Minibinder design against a DUF6741 domain-containing protein

The target is a DUF6741 domain-containing protein from Agaricomycetes incertae sedis.

Target sequence: MTPYPSHYSAKRGRRASSVGPGLGLSGYAPDPYRRPGGITVKFRLKGGYRQGISLNEATDSIRLSRSVAYSLHDLAPDVRGRITLKVRWAGFRSLTYEIPVSTDYDGYVNLQSLARRVARAIVHFMSSNAIALSWDRVVLHRLEEITPGVWIPVLTTH

Starting binder sequence: MNVYELLGMPEGQLPVMIAEDAFLVFKVKDGLITVSLVRGGKTKSKTAPIPKTREELERLVNKVL

The predicted pose of the binder on its target:
């Protein structure tokens, strides 16, 4: 299922919604924008069992599990090393971002930098829409690919 | 979408992350483009008619960098 509005939005007091695990995860149902066979970029703290990191955690220098799980090819960036991030938040018009993707020197995607850049795009989206949720209350679970190089962050709020 | 696709739309917006703390935001509306540098809580913007050439766009961008 797609993300849903937050519990709080300065625009209308709405909150970003997301479907939790049963839905991209729990109660699994294909997102209509998801290509068959696509890769999912998952975010989880190292040593944690729960999928998802808060926007605060994503912007800090934290360690993520599976930090060497993704190649640059898996992200399908353009010739300039950028991916497209389509931020969708129920109740708000979506906004598409261009985000650079860095690799570590073994050629793997630097997952921590990716998480931070995705979080900063979401923070920009929240600011642009006057969504005044604390960053601790917005949880980034994963990126799901719509078409090669175009990614949707799956978010929840609490 | 890229900026050149945006230039052909009647309205739209494309934020481009150009640094860890900076977005260059292109917004098209009503036959005008606004280019904004958003950095550190500050915004510097310039508005102009839709550029007809790549060079015109680059000059506009340079005004906010």
């Amino acid at each position: 299922m797609t993300p849903y509005p937050s519990h709080y939005s300065a625009k209308r007091g709405r909150r970003a919604s997301s479907v939790g695990p049963g839905l991209g995860l729990s109660g699994y149902a294909p997102d209509p924008y998801r290509r068959p066979g696509g890769i999912t970029v998952k975010f989880r703290l190292k040593g944690g069992y729960r999928q998802g990191i808060s926007l605060n955690e994503a912007t800090d220098s934290i360690r993520l599990s599976r930090s060497v799980a993704y190649s640059l090819h898996d992200l399908a960036p353009d010739v300039r090393g950028r991916i497209t991030l389509k931020v969708r938040w129920a109740g708000f018009r979506s906004l598409t971002y261009e985000i650079p993707v860095s690799t570590d020197y073994d050629g793997y995607v630097n997952l921590q930098s990716l998480a931070r850049r995705v979080a900063r795009a979401i923070v920009h989206f929240m600011s642009s829409n006057a969504i005044a949720l604390s960053w601790d209350r917005v949880v980034l679970h994963r990126l799901e690919e719509i078409t090669p190089g175009v990614w949707i962050p799956v978010l929840t709020t609490h | 979408m890229n900026v050149y696709e945006l230039l052909g739309m009647p309205e739209g917006q494309l934020p481009v992350m150009i640094a860890e703390d900076a977005f260059l935001v292109f917004k098209v509306k009503d036959g005008l483009i606004t280019v904004s540098l958003v950095r550190g809580g500050k915004t510097k913007s310039k508005t102009a008619p839709i550029p007809k050439t790549r060079e015109e766009l680059e000059r506009l961008v340079n005004k906010v960098l």

All structures and binding outcomes here come from computed models of the complex, not from measurements.

Trial 1 changes the starting binder, the first reference, by M to R at position 17 and E to T at position 20. The variant's predicted grip is far looser, and no reliable pose emerges. In the reference, the binder's strand residue M17 lies against the target's I99, P100 and R117, while its loop residue E20 forms salt bridges with the target's R116 and R117. Adding positive charge and removing negative charge beside these arginines is probably unfavorable.

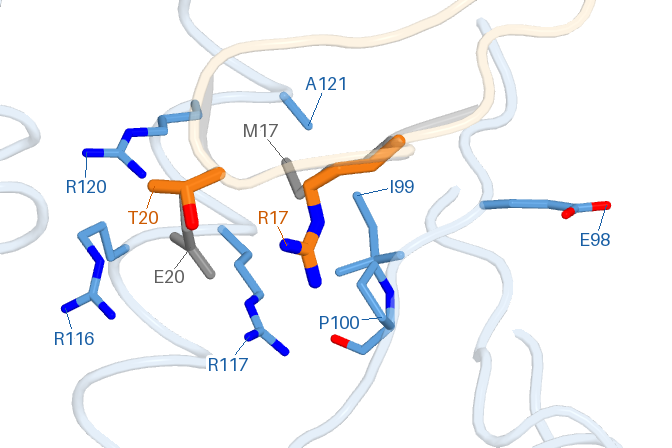
M to R at 17 and E to T at 20, overlaid on the earlier pose near target I99, P100, R116 and R117, with old side chains gray, new ones orange and target residues blue. Throughout, dashed lines are the polar contacts of just the one model drawn; the description keeps to bonds found in a majority of the models.

Trial 2 examines P to V at position 15 and F to V at position 23. Predicted binding is diminished. V15, in the binder's first strand, adds a backbone hydrogen bond to the target's T96. In the second strand, however, F23 had rested against the target's Y97, R120, A121 and H124, and the shorter V23 makes no lasting contact, which may outweigh that gain.

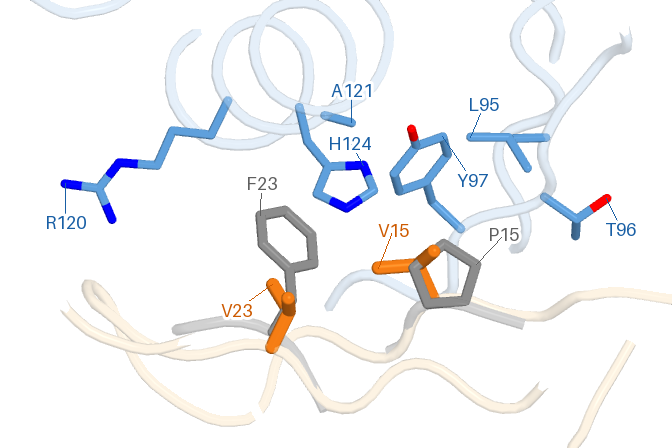
P to V at 15 and F to V at 23, with target T96, Y97, R120 and H124.

Trial 3 combines N to D at position 2 with P to V at position 15, and the predicted binding improves. The pose shifts, and binder position 2 still only grazes the target's E98. Unlike proline, V15 has a backbone NH to donate, and it pairs with the target's T96 as well as E98, plausibly strengthening the strand pairing. This also points to the loss of F23 as the problem in trial 2. Both replacements enter the reference.

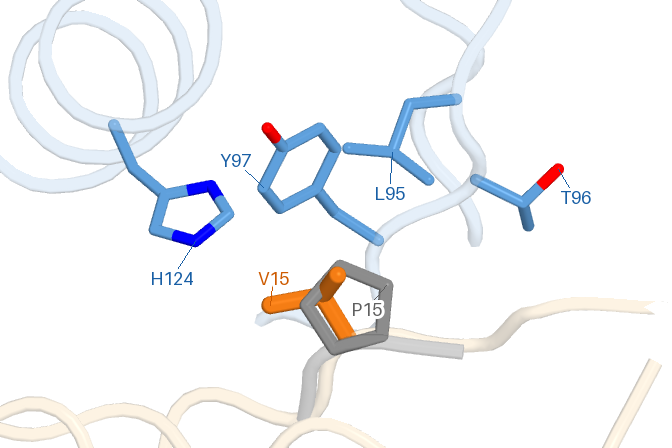
P to V at 15, with target L95, T96, Y97 and H124.

Trial 4 tests Y to Q at position 4 and V to S at position 15, and modelling suggests better binding. Position 4, in the binder's first helix, has no stable target contact either way. As the pose shifts, S15 keeps the backbone bonds to the target's T96 and E98 and the contact with Y97, but leaves L95 and H124. The contacts do not explain the gain. Both replacements are carried forward.

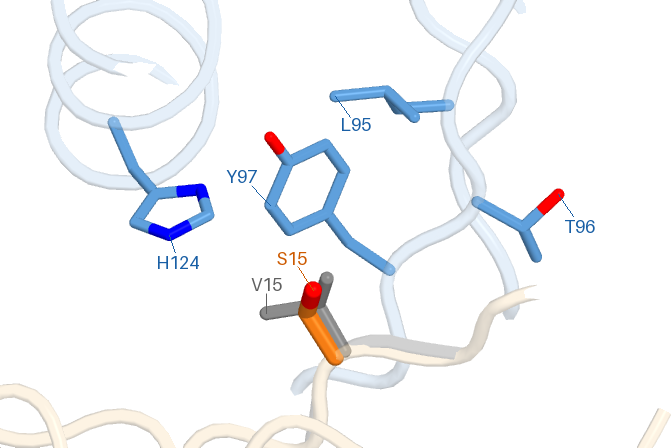
V to S at 15, with target L95, T96, Y97 and H124.

In trial 5, V to Q at position 16 and F to L at position 23 shift predicted binding unfavorably. The binder's Q16 adds a hydrogen bond to the target's E98. Its L23 still reaches the target's Y97 and H124 but loses R120 and A121, suggesting that leucine covers this patch less fully than an aromatic ring.

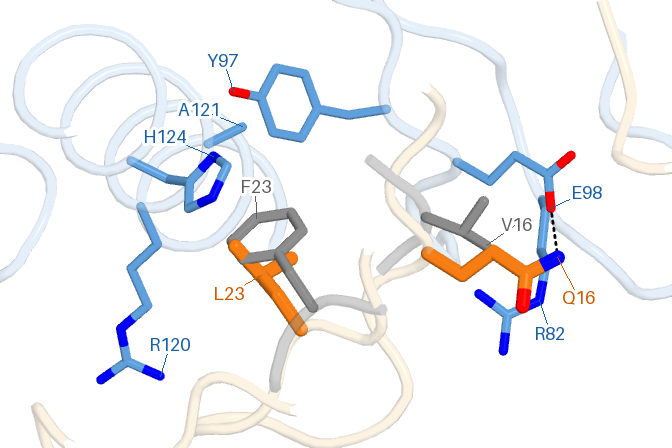
V to Q at 16 and F to L at 23, with target Y97, E98, R120 and A121.

When trial 6 introduces E to W at position 20 and F to S at position 23, the modelled complex is much weaker. No dependable pose is found. The binder gives up both its charge partner for the target's R116 and R117 and its ring against Y97 and the neighboring helix, and either loss could be responsible.

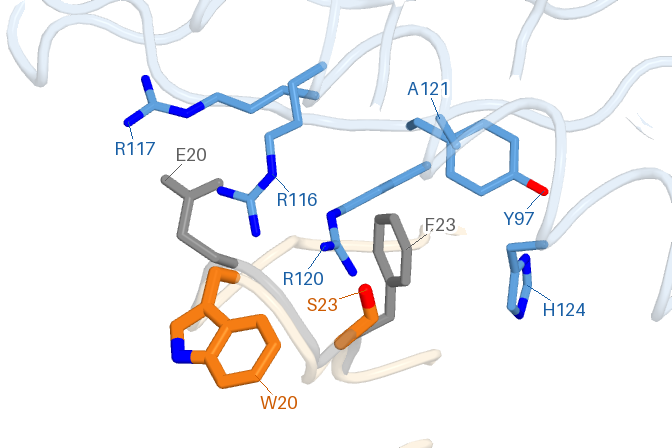
E to W at 20 and F to S at 23, overlaid on the earlier pose near target Y97, R116, R117 and H124.

Trial 7 makes M to T at position 1 and E to Q at position 20, and the predicted grip is much looser. The pose moves, and the binder's first residue loses its packing against the target's T96. Q20 keeps the backbone hydrogen bond to the target's R120 but cannot form the salt bridges with R116 and R117. Glutamine is about the size of glutamate, so the charge itself probably matters.

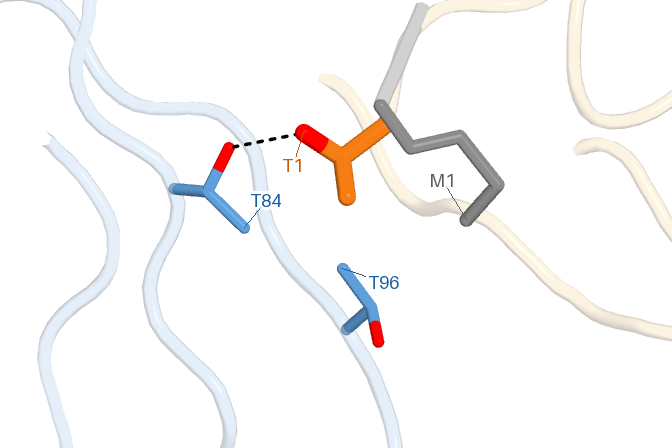
M to T at 1, with target T84 and T96.

Trial 8 examines V to N at position 16 and D to S at position 21. Computed binding is diminished. The binder's N16 still lies against the target's E98, and loop position 21 only brushes the target's R120 before and after. Contacts offer no explanation, though valine favors strands more than asparagine does, and losing an acid near arginines may cost some attraction.

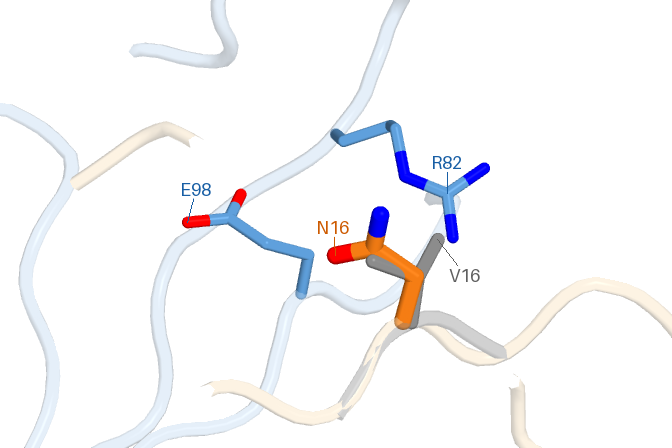
V to N at 16, with target R82 and E98.

Trial 9 pairs D to N at position 2, restoring the starting residue, with Q to N at position 13. The prediction is improved binding. Position 2 remains marginal. The binder's Q13 simply packed against the target's L95, whereas N13 also hydrogen bonds to the backbone of S94 and T96, so the shorter amide seems to fit this strand edge. The binder's M1 gains a backbone bond to the target's T84, and its L14 now meets Y97. This variant becomes the reference.

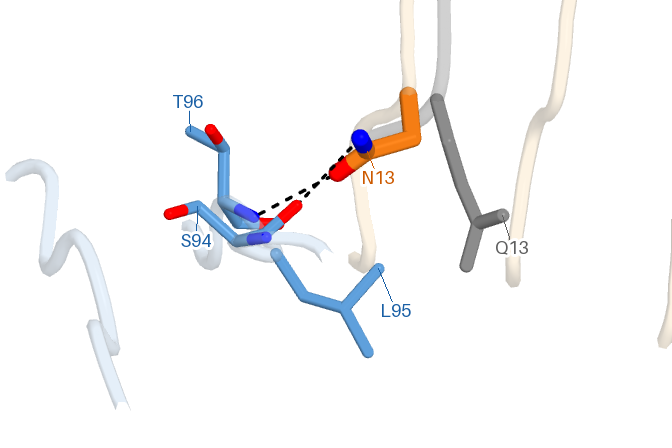
Q to N at 13, with target S94, L95 and T96.

Trial 10 tests L to I at position 14 and V to L at position 16, and modelling suggests much poorer binding. The binder's I14 trades the target's Y97 for E98, while L16 stays against E98. The bonds from binder M1 to target T84 and binder N13 to target S94 disappear. Even these conservative changes of shape appear to disturb how the strand sits.

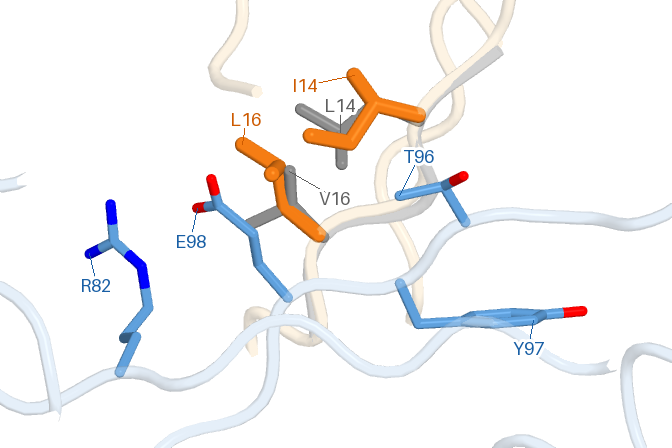
L to I at 14 and V to L at 16, with target T96, Y97 and E98.

In trial 11, M to Y at position 17 and K to W at position 27 shift predicted binding strongly for the worse. The binder's Y17 hydrogen bonds to the backbone of the target's R117, but loses M17's backbone bonds to R82 and E98 and its packing against R120. The rigid ring may pull the strand out of place. New contacts from the binder's W27 to the target's R93 and L95 do not rescue the variant.

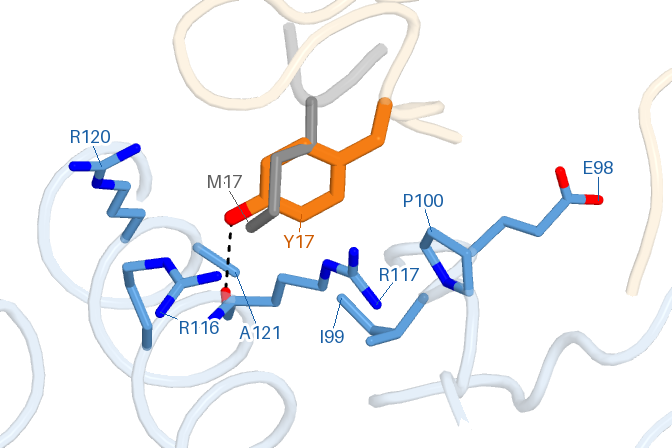
M to Y at 17, with target E98, I99, P100, R117 and R120.

When trial 12 introduces M to L at position 1 and E to R at position 20, the computed complex is far weaker. The binder's L1 keeps the backbone bond to the target's T84 and adds packing against T96. Its R20 retains the backbone bond to the target's R120 but loses the salt bridges with R116 and R117. Reversing the charge there is the likelier cause.

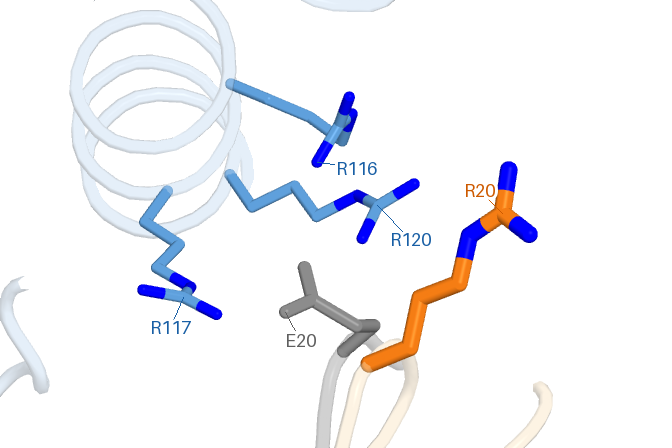
E to R at 20, with target R116, R117 and R120.

Trial 13 makes M to D at position 17 and V to T at position 25. The predicted grip is far looser, with no trustworthy pose. The binder's V25 had only skimmed the target's H124. Despite the arginines nearby, a short, charged aspartate is probably a poor substitute for the binder's M17 against the target's nonpolar I99 and P100.

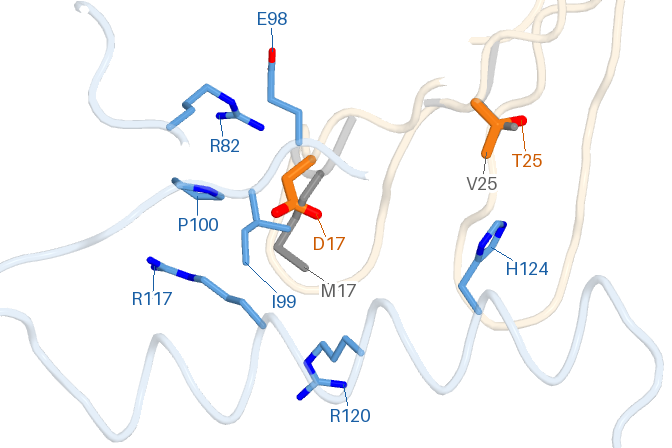
M to D at 17 and V to T at 25, overlaid on the earlier pose near target I99, P100, R117 and H124.

Trial 14 examines K to R at position 27 and V to I at position 38. Predicted binding is greatly diminished. Binder position 27 has no persistent contact with either residue. In the binder's third strand, V38 packed against the target's H124, which I38 hardly reaches. So small a contact change does not readily explain so large a drop.

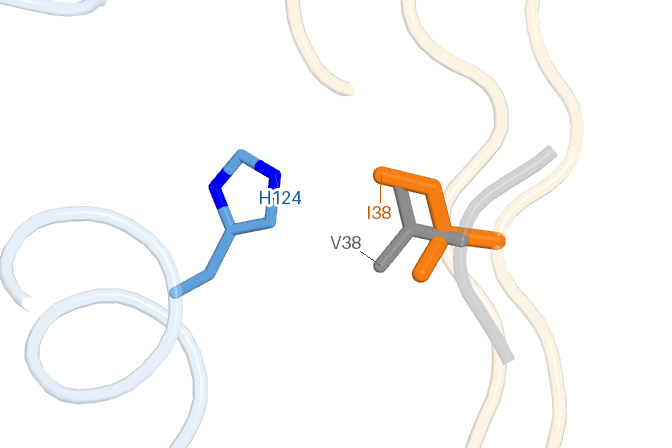
V to I at 38, with target H124.

Trial 15 combines N to H at position 13 with V to A at position 16, and the predicted binding weakens sharply. The binder's H13 stays against the target's L95 but loses the hydrogen bonds to S94 and T96, and its A16 is almost out of reach of E98. The contacts of binder M1 with target T84 and binder L14 with target Y97 also go, suggesting that the whole strand sits less snugly.

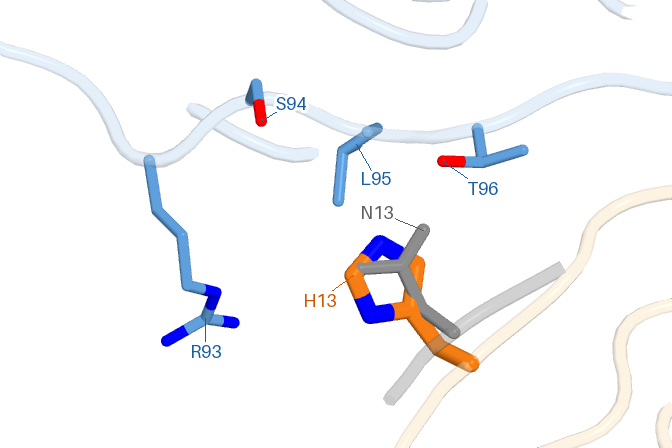
N to H at 13, with target S94, L95 and T96.

Trial 16 tests M to L at position 1 and N to K at position 13, and modelling suggests far poorer binding. The binder's K13 only grazes the target's L95 and T96, without asparagine's hydrogen bonds. Binder L1 loses the bond to target T84, and binder L14 leaves target Y97. Since L1 kept that bond in trial 12, the lysine is the more likely source of disruption.

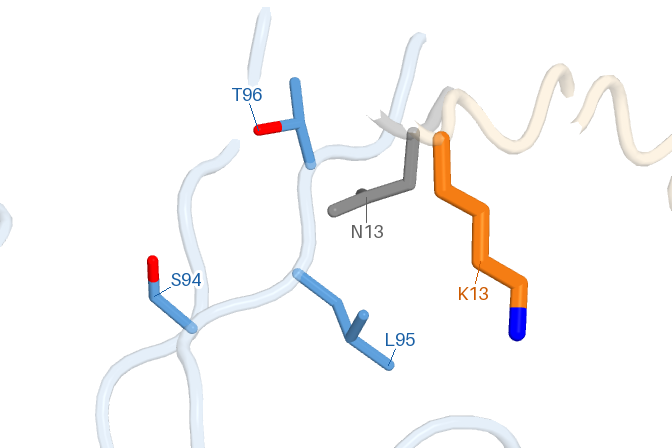
N to K at 13, with target S94, L95 and T96.

In trial 17, S to H at position 15 and M to W at position 17 shift predicted binding very unfavorably. The model settles on no convincing pose. Both binder positions had paired their backbones with the target's strand around T96 and E98, and bulky rings may leave too little room for that close approach.

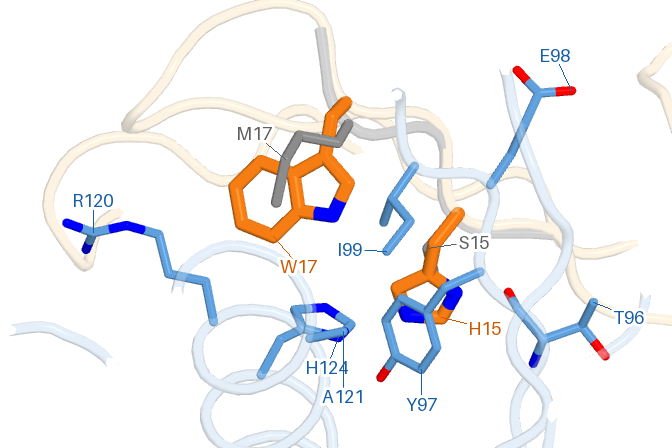
S to H at 15 and M to W at 17, overlaid on the earlier pose near target T96, Y97, E98 and I99.

When trial 18 introduces F to V at position 23 and K to E at position 27, the modelled complex is much weaker and its pose uncertain. The binder's K27 had no regular target contact, while F23 covered the target's Y97, R120, A121 and H124. As in trial 2, valine is probably too small, although the charge reversal may contribute.

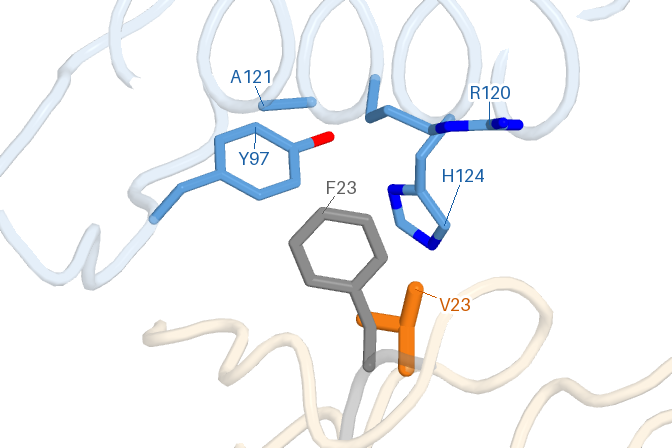
F to V at 23, overlaid on the earlier pose near target Y97, R120, A121 and H124.

Trial 19 makes L to F at position 14 and M to F at position 17. The predicted grip is far looser, and no reliable pose results. The binder's L14 had lain against the target's T96 and Y97, and its M17 against I99, P100, R117 and R120. Both stay hydrophobic, so the trouble is plausibly shape and bulk.

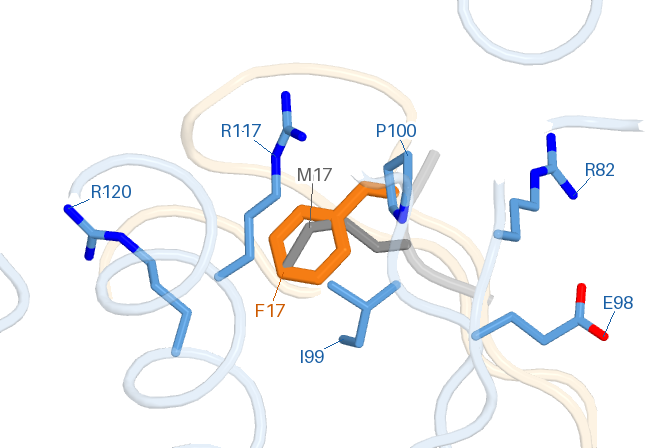
M to F at 17, overlaid on the earlier pose near target E98, I99, P100 and R117.

The best design overall is the reference from trial 9, predicted to bind far better than the start, with a confidently modelled interface. Its net replacements are Y to Q at position 4, Q to N at position 13 and P to S at position 15.

Final binder sequence: MNVQELLGMPEGNLSVMIAEDAFLVFKVKDGLITVSLVRGGKTKSKTAPIPKTREELERLVNKVL

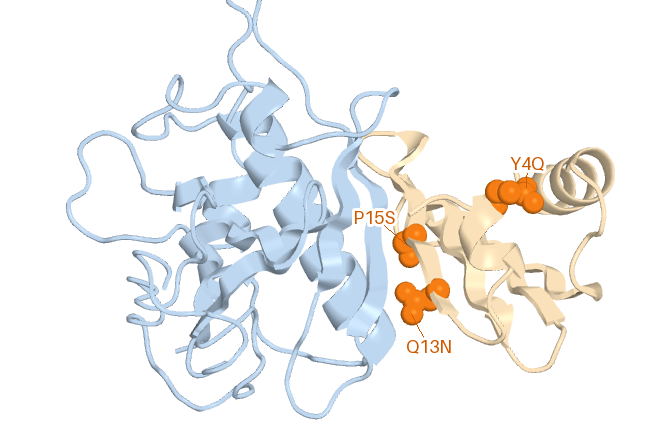
The whole final complex, with the target pale blue, the binder pale orange and side chains that differ from the start as orange spheres.

The predictions favor a binder strand, positions 13 to 17, laid along the target's S94 to P100. They favor asparagine at 13 to bond with the target's backbone, leucine at 14, a small residue with a free backbone NH at 15, valine at 16, and flexible, nonpolar methionine at 17. Against the target's helix, they favor an acid at binder position 20 for R116 and R117, phenylalanine at 23 for R120, A121, H124 and the adjacent Y97, and, less certainly, valine at 38 for H124. They disfavor proline at 15, histidine or lysine at 13, charged or aromatic residues at 17, a neutral or positive residue at 20, and smaller side chains at 23. Because every trial changes a pair of residues, each single-position preference remains an inference.